Engineer: The target is the putative Se/S carrier protein-like domain-containing protein from Bacillota.

Target sequence: MLDKTFILFSFEKFEEPAAALDKLKDLEKARLIPLPSQIDAGCGFALRILERDLPLALNRLTKRDYDGIFLMKRDKNGRMLIEKYVF

Starting minibinder: SKDEIRESIELVKVAMRRYPGNESKIREFIRILIPQLRADGYPDVADAIKNMPLEEIVEYLESLL

Structure prediction before any mutation:
């Protein structure tokens, strides 16, 4: 069980991902990744965090800091599944 | 694994396409890559690109694949 479920933040502006990561850099698995092709956004970077860290991330970020939130998980064959996050 | 190197290459390329000719802004994203690469098990790569001329970084990273 090495794969974990992640949350991805998408962004409209290219300066937004680095600023958002700076607010979350103490979270162990927080990092910038290339925006998965399944996500349509203005910026080609996404911010990845562990799913369990989402409440803390939402306490630190405002809706102005990102464009969208997605769930990233892998199926039993290892394929990446991306879904719009539903609260 | 080498997936982290591939991700770093793509992030640098995206930054370069978004900020053409703006080395200062591209360096801002490279600075963020440094701790990510160290955490991924590539501290020597992180150290190498830290002060590497911008035009050499993508080719260097690709040579590691």
């Amino acid at each position: 069980m090495l794969d974990k479920t992640f949350i991805l933040f998408s962004f409209e502006k290219f300066e937004e991902p680095a600023a958002a990561l700076d607010k979350l850099k103490d979270l162990e698995k927080a990092r910038l990744i290339p925006l998965p092709s399944q996500i349509d956004a203005g910026c080609g970077f996404a911010l990845r965090i562990l799913e369990r860290d989402l409440p803390l991330a939402l306490n630190r970020l405002t809706k102005r800091d990102y464009d969208g939130i997605f769930l990233m998980k892998r199926d039993k064959n290892g394929r990446m599944l991306i879904e719009k996050y539903v609260f | 694994s080498k997936d982290e190197i591939r991700e770093s290459i793509e992030l640098v390329k995206v930054a370069m396409r978004r900020y053409p000719g703006n080395e200062s802004k591209i360096r801002e994203f490279i600075r963020i890559l440094i701790p990510q690469l160290r955490a991924d098990g590539y501290p020597d790569v992180a150290d190498a690109i830290k002060n590497m001329p911008l035009e050499e970084i993508v080719e260097y990273l690709e040579s590691l694949l």

Analyst: All structures and effects on binding here are predicted by a model, with nothing measured.

Engineer: Where does the binder mutant Leu11→Pro + Arg18→Tyr stand relative to the starting baseline?

Analyst: Behind it in predicted binding. In the binder's first helix, Leu11 rests against the target's Ile33, Pro34 and Phe45, and Arg18 against its Phe14. The mutant has no reliable placement on the target. Proline probably distorts the helix at a hydrophobic contact, though either mutation could contribute.

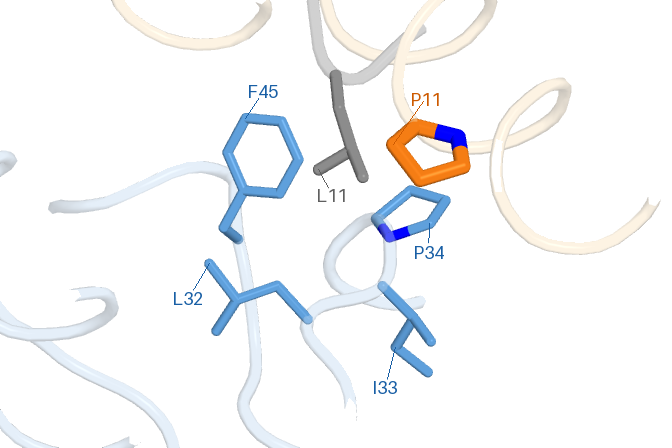
Binder Leu11→Pro beside target Leu32, Ile33, Pro34 and Phe45, with the old side chain gray, the new one orange and target residues blue. Here and below, any dashes link polar atoms that lie close in one sampled model; some don't hold up in repeat predictions, and the text doesn't count them.

Engineer: Explain what Tyr19→Phe does to binding.

Analyst: It enhances predicted binding and becomes the baseline. Either ring at this binder loop position touches target Phe14, so dropping the hydroxyl may suit that nonpolar neighbour. Binder Glu7 also gains a salt bridge to target Arg48, which could contribute.

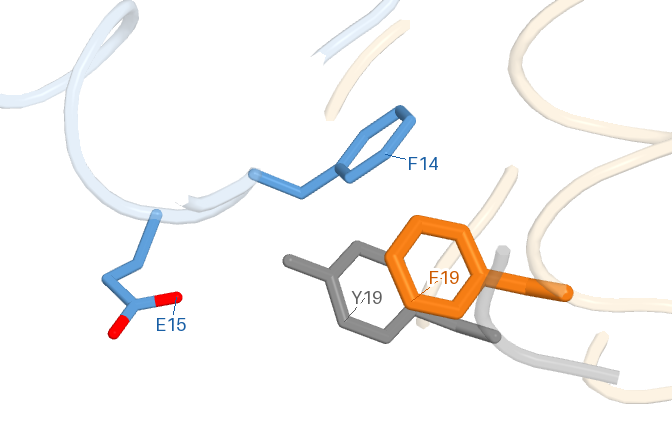
Binder Tyr19→Phe with target Phe14 and Glu15.

Engineer: Does Leu11→Gly + Arg18→Asn do anything to binding?

Analyst: Yes, it is predicted to weaken it greatly. Binder Leu11 nestles among target Leu32, Ile33, Pro34 and Phe45, and binder Arg18 meets target Phe14, but the mutant finds no dependable fit. Glycine removes a hydrophobic side chain and tends to loosen helices, a plausible cause that this pair cannot isolate.

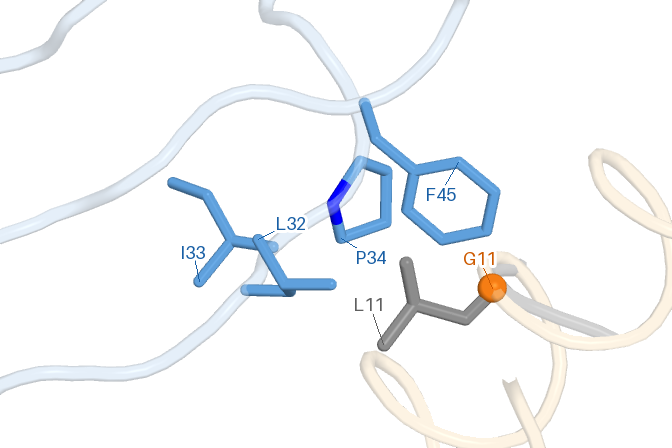
Binder Leu11→Gly with target Leu32, Ile33, Pro34 and Phe45.

Engineer: Is Arg18→Leu a good or bad idea for binding?

Analyst: A bad idea, as predicted binding drops. The binder's arginine lies against target Phe14, whereas leucine contacts target Phe45 instead. Losing the Phe14 contact may cost more than the new one supplies, even though leucine is more hydrophobic.

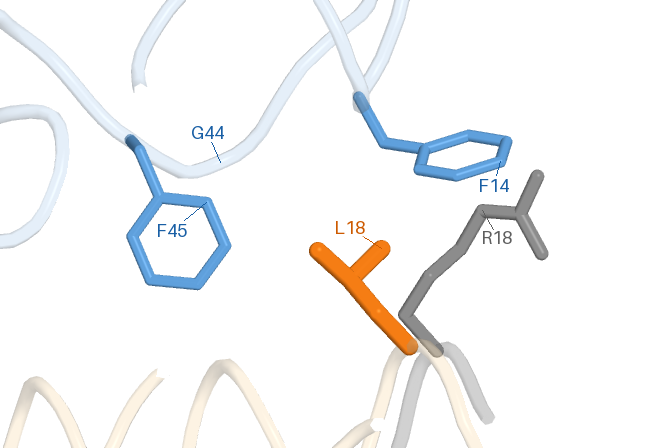
Binder Arg18→Leu with target Phe14, Gly44 and Phe45.

Engineer: How does Leu11→Ser + Asp40→Glu compare with the baseline?

Analyst: It falls far behind in predicted binding. In the baseline, Leu11 covers the target's hydrophobic patch around Ile33, and Asp40, in the binder's second helix, forms a salt bridge with target Arg31. The mutant's placement is uncertain. Serine seems too small and polar for that patch, while glutamate keeps the charge but lengthens its reach. Their effects cannot be separated.

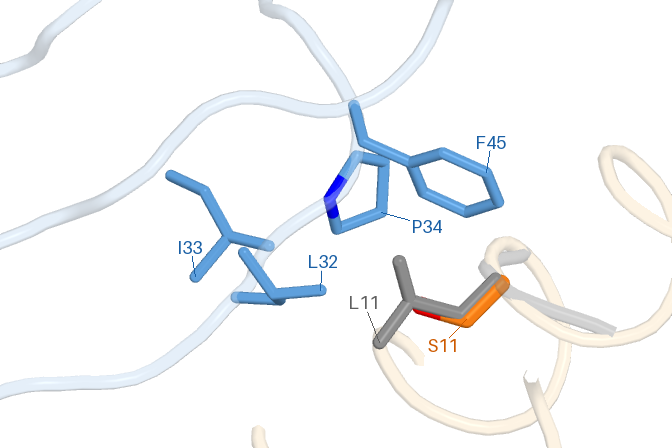
Binder Leu11→Ser, overlaid on the earlier design's pose, with target Leu32, Ile33, Pro34 and Phe45.

Engineer: What does Arg18→Asn + Phe29→Tyr do to binding?

Analyst: It improves modelled binding, and both mutations enter the baseline. Binder Asn18 retains the contact with target Phe14. In the binder's second helix, Phe29 touches target Phe45. Tyrosine keeps that contact, reaches target Ala18 and Leu32, and hydrogen bonds to the target backbone at Phe14 and Ala18. Binder Ile32 also gains contact with target Leu21, while binder Glu7 loses its bridge to target Arg48. A ring that both fills space and bonds to backbone is an appealing explanation, but neither mutation appears alone.

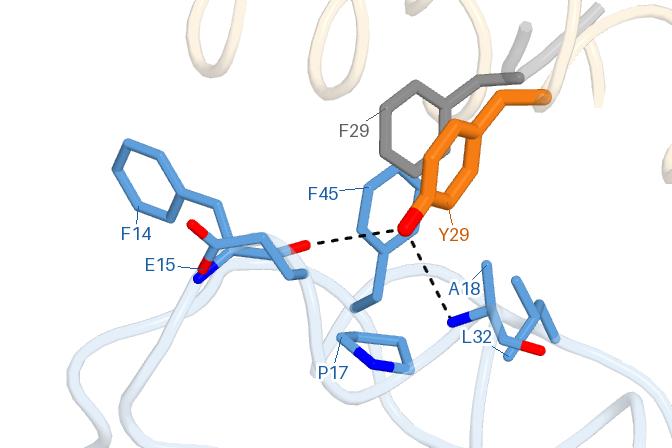
Binder Phe29→Tyr with target Phe14, Ala18, Leu32 and Phe45 among its neighbours.

Engineer: Does Ile32→Met + Gln36→Leu affect binding?

Analyst: Yes, computed binding weakens sharply, with no clear bound arrangement. Both positions are in the binder's second helix. Its Ile32 contacts target Ala18, Leu21 and Leu32, while its Gln36 lies along target Arg31 and hydrogen bonds to the backbone of target Leu32. Leucine lacks glutamine's polar amide, and flexible methionine may fit less well than branched isoleucine. Either could matter.

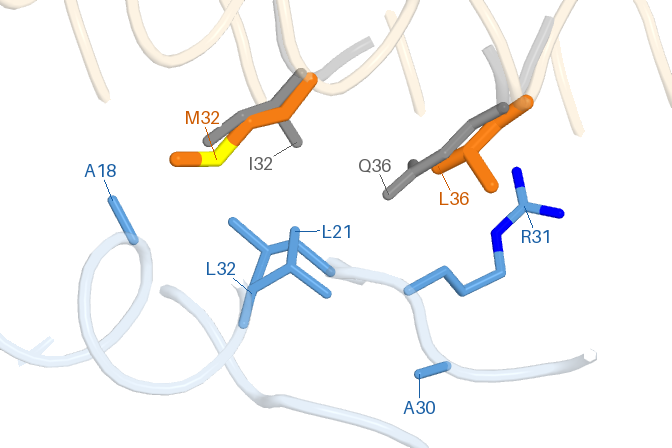
Binder Ile32→Met + Gln36→Leu, overlaid on the earlier design's pose, with target Ala18, Leu21, Arg31 and Leu32.

Engineer: Val14→His + Gln36→Ile: good idea or bad?

Analyst: Bad, with a large drop in predicted binding. Val14, in the binder's first helix, sits against target Gly44 and Phe45, where a larger, polar histidine may be hard to accommodate. Isoleucine replaces the binder's amide beside target Arg31 and Leu32 with a branched hydrocarbon. The mutant cannot be placed reliably, and the loss cannot be assigned to one mutation.

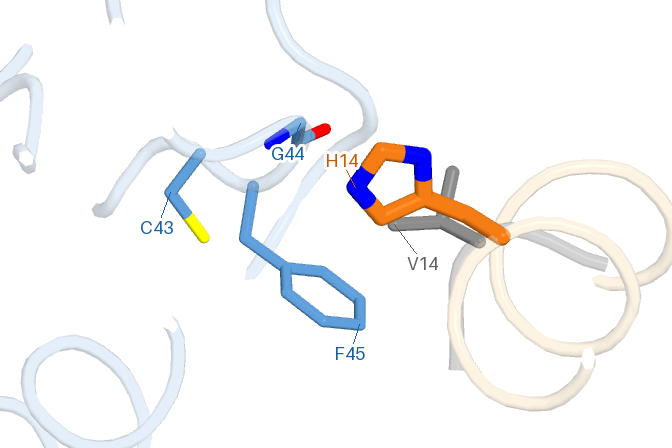
Binder Val14→His, overlaid on the earlier design's pose, with target Cys43, Gly44 and Phe45.

Engineer: Where does Leu11→Met + Pro43→Asp stand against the baseline?

Analyst: Ahead in predicted binding, so both mutations carry forward. Like leucine, binder Met11 contacts target Leu32, Ile33, Pro34 and Phe45. Position 43, in the binder's third helix, has no lasting target contact before or after. The backbone of binder Gln36 gains a hydrogen bond to target Arg31, while binder Glu7 loses its salt bridge to that arginine. Methionine may mould better to the patch, or aspartate may help the binder's fold, but the pair leaves this open.

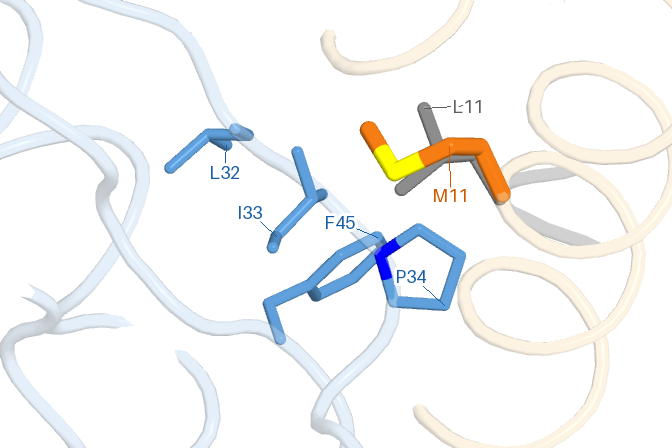
Binder Leu11→Met with target Leu32, Ile33, Pro34 and Phe45.

Engineer: Explain the effect of Ile32→Pro + Gln36→Glu.

Analyst: It severely impairs predicted binding and leaves no trustworthy docked structure. Proline may disrupt the binder's second helix where Ile32 meets target Ala18, Leu21 and Leu32. Glutamate might seem suited to target Arg31, but unlike glutamine, its charged side chain cannot donate a hydrogen bond to the nearby target backbone. The proline could mask whatever glutamate does.

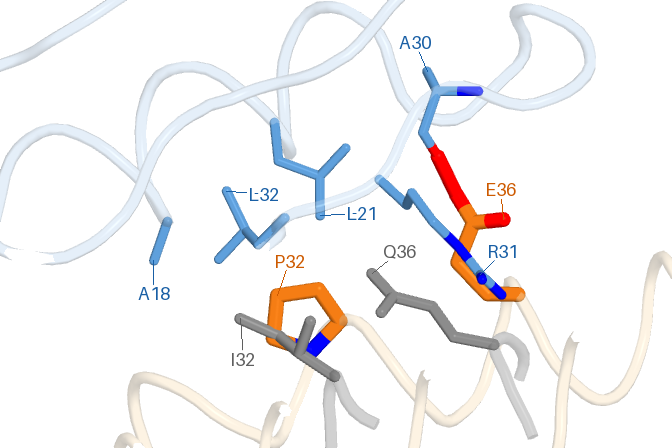
Binder Ile32→Pro + Gln36→Glu with target Ala18, Leu21, Arg31 and Leu32.

Engineer: Does Glu28→Arg do anything to binding?

Analyst: Not really. It is predicted to be about neutral, so the baseline keeps Glu28. This second-helix residue only grazes target Ala18, whereas arginine settles against it and forms a salt bridge with target Asp22. Target Glu15 also gains a contact with binder Phe19 and a salt bridge with binder Lys25. The additions bring no clear benefit, perhaps because pairing surface charges costs hydration and flexibility.

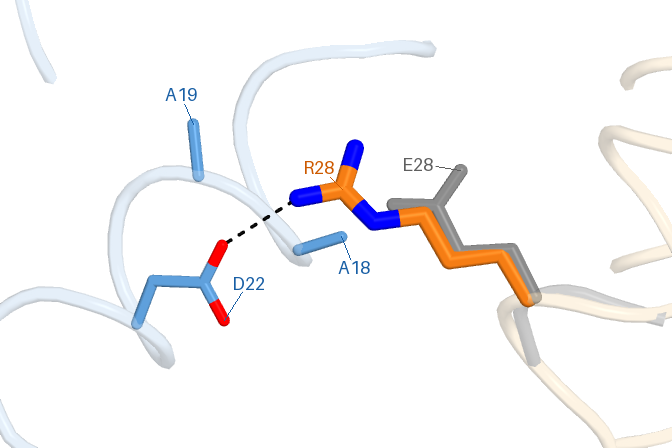
Binder Glu28→Arg with target Ala18, Ala19 and Asp22.

Engineer: Is Gln36→Tyr a good or bad idea?

Analyst: A bad one, since modelled binding drops. Tyrosine still touches target Arg31 and hydrogen bonds to the backbone of target Leu32, but the bond from its own backbone to Arg31 disappears. That arginine trades its salt bridge with binder Asp40 for bridges with binder Glu4 and Glu7, and binder Ile32 loses contact with target Ala18. The bulky ring seems to unsettle its neighbours.

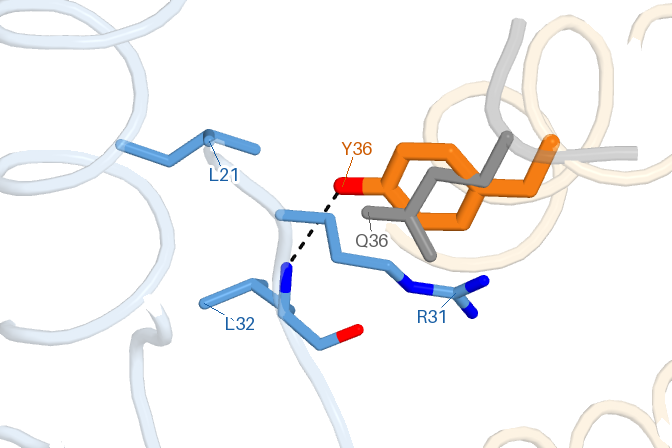
Binder Gln36→Tyr with target Leu21, Arg31 and Leu32.

Engineer: How does Glu7→Leu compare with the baseline?

Analyst: It is far behind in predicted binding. Glu7, in the binder's first helix, lies against target Ile33 and Pro34, and with leucine the binder has no convincing position. The contacts do not explain this, since leucine could suit such neighbours and Glu7 has no salt bridge to the target in this baseline. Its negative charge near target Arg31 may still matter.

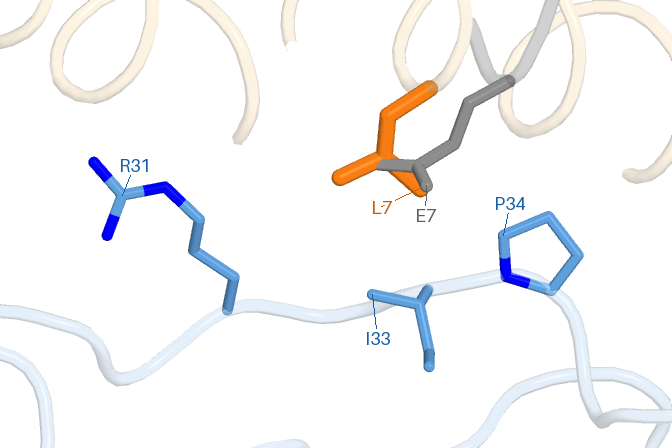
Binder Glu7→Leu with target Arg31, Ile33 and Pro34.

Engineer: What does Glu7→Leu + Gln36→Arg do to binding?

Analyst: It greatly impairs computed binding, and the bound arrangement is again unresolved. Binder Gln36 hydrogen bonds with target Arg31 and Leu32, and an arginine in its place might repel the target's own. However, Glu7→Leu alone already causes a large predicted loss, so this shows only that arginine does not rescue it.

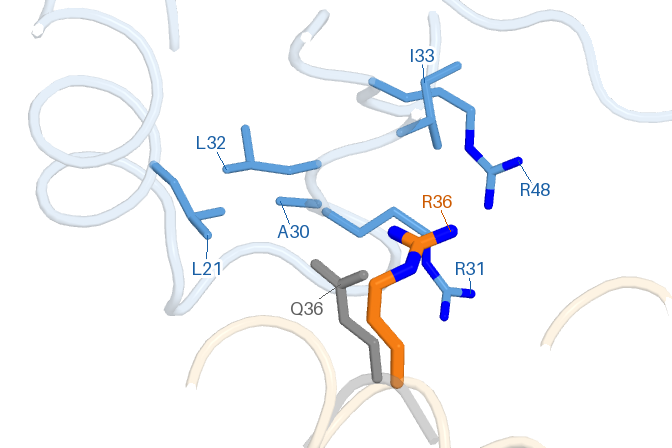
Binder Gln36→Arg, overlaid on the earlier design's pose, with target residues including Leu21, Arg31, Leu32 and Arg48.

Engineer: Does Asp40→Thr affect binding?

Analyst: Yes, it is expected to weaken it greatly. The binder's aspartate pairs with target Arg31, which neutral threonine hardly reaches. The backbone of binder Gln36 also loses its hydrogen bond to that arginine. Binder Glu4 and Glu7 form salt bridges with it instead, suggesting that where the arginine is held matters more than simply giving it an acidic partner.

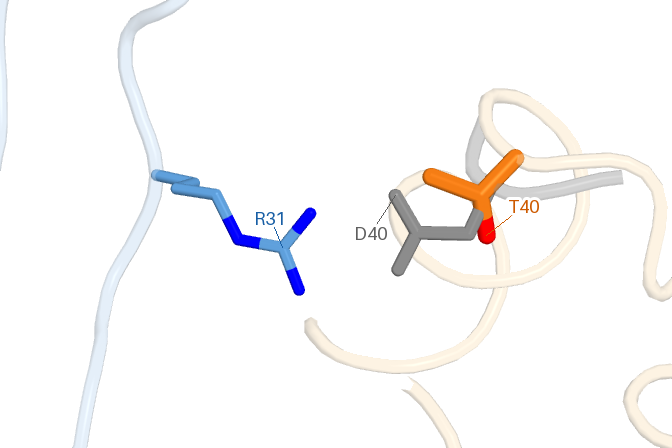
Binder Asp40→Thr with target Arg31.

Engineer: Glu10→Leu + Ile32→Gly: good idea or bad?

Analyst: Bad, as predicted binding falls steeply and no dependable complex emerges. Glu10, in the binder's first helix, leans on target Pro34, and leucine removes its charge. Glycine strips away the binder side chain that meets target Ala18, Leu21 and Leu32, and may destabilize the second helix. That seems the likelier cause, though neither mutation is isolated.

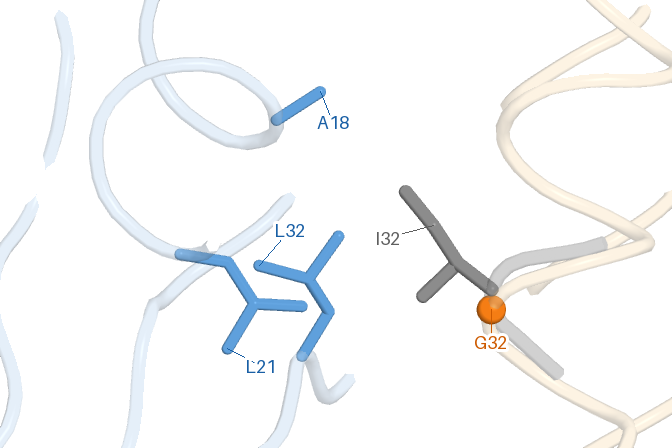
Binder Ile32→Gly with target Ala18, Leu21 and Leu32.

Engineer: Which design is best overall?

Analyst: The one carrying Leu11→Met + Arg18→Asn + Tyr19→Phe + Phe29→Tyr + Pro43→Asp. Its predicted binding is far better than the starting design's, and its interface is modelled with confidence.

Final minibinder: SKDEIRESIEMVKVAMRNFPGNESKIREYIRILIPQLRADGYDDVADAIKNMPLEEIVEYLESLL

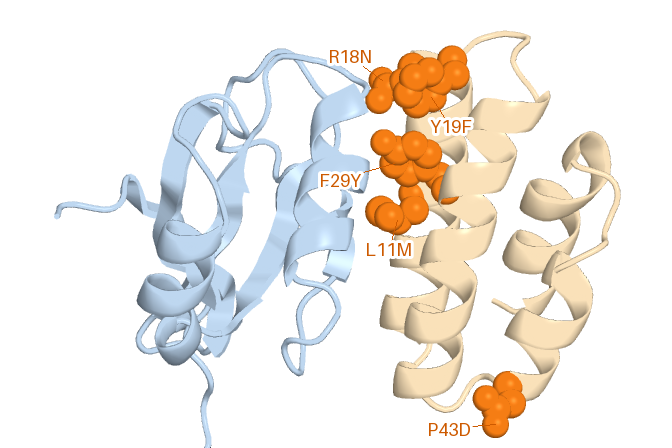
The whole final complex, with the target pale blue, the binder pale orange and side chains that differ from the start as orange spheres.

Engineer: What does this target want from a binder?

Analyst: The predictions favor a hydrophobic centre with well-placed polar groups around it. Binder position 11 suits a sizeable nonpolar side chain, such as methionine or leucine, against target Leu32, Ile33, Pro34 and Phe45. Compact binder Val14 covers target Gly44 and Phe45, and branched binder Ile32 meets target Ala18, Leu21 and Leu32. Around target Phe14, the favored binder combines Phe19, Asn18 and a Tyr29 that hydrogen bonds to the target backbone.

Near target Arg31 and Pro34, the predictions favor keeping the binder's Gln36 amide and its acidic Asp40 and Glu7, each supported by a single mutation. The case for binder Glu10, Val14 and Ile32 rests only on paired mutations. The predictions disfavor leucine at binder positions 7 and 18, tyrosine at 36 and threonine at 40. Less directly, they also argue against serine at 11, and against proline or glycine at the helical contact positions 11 and 32.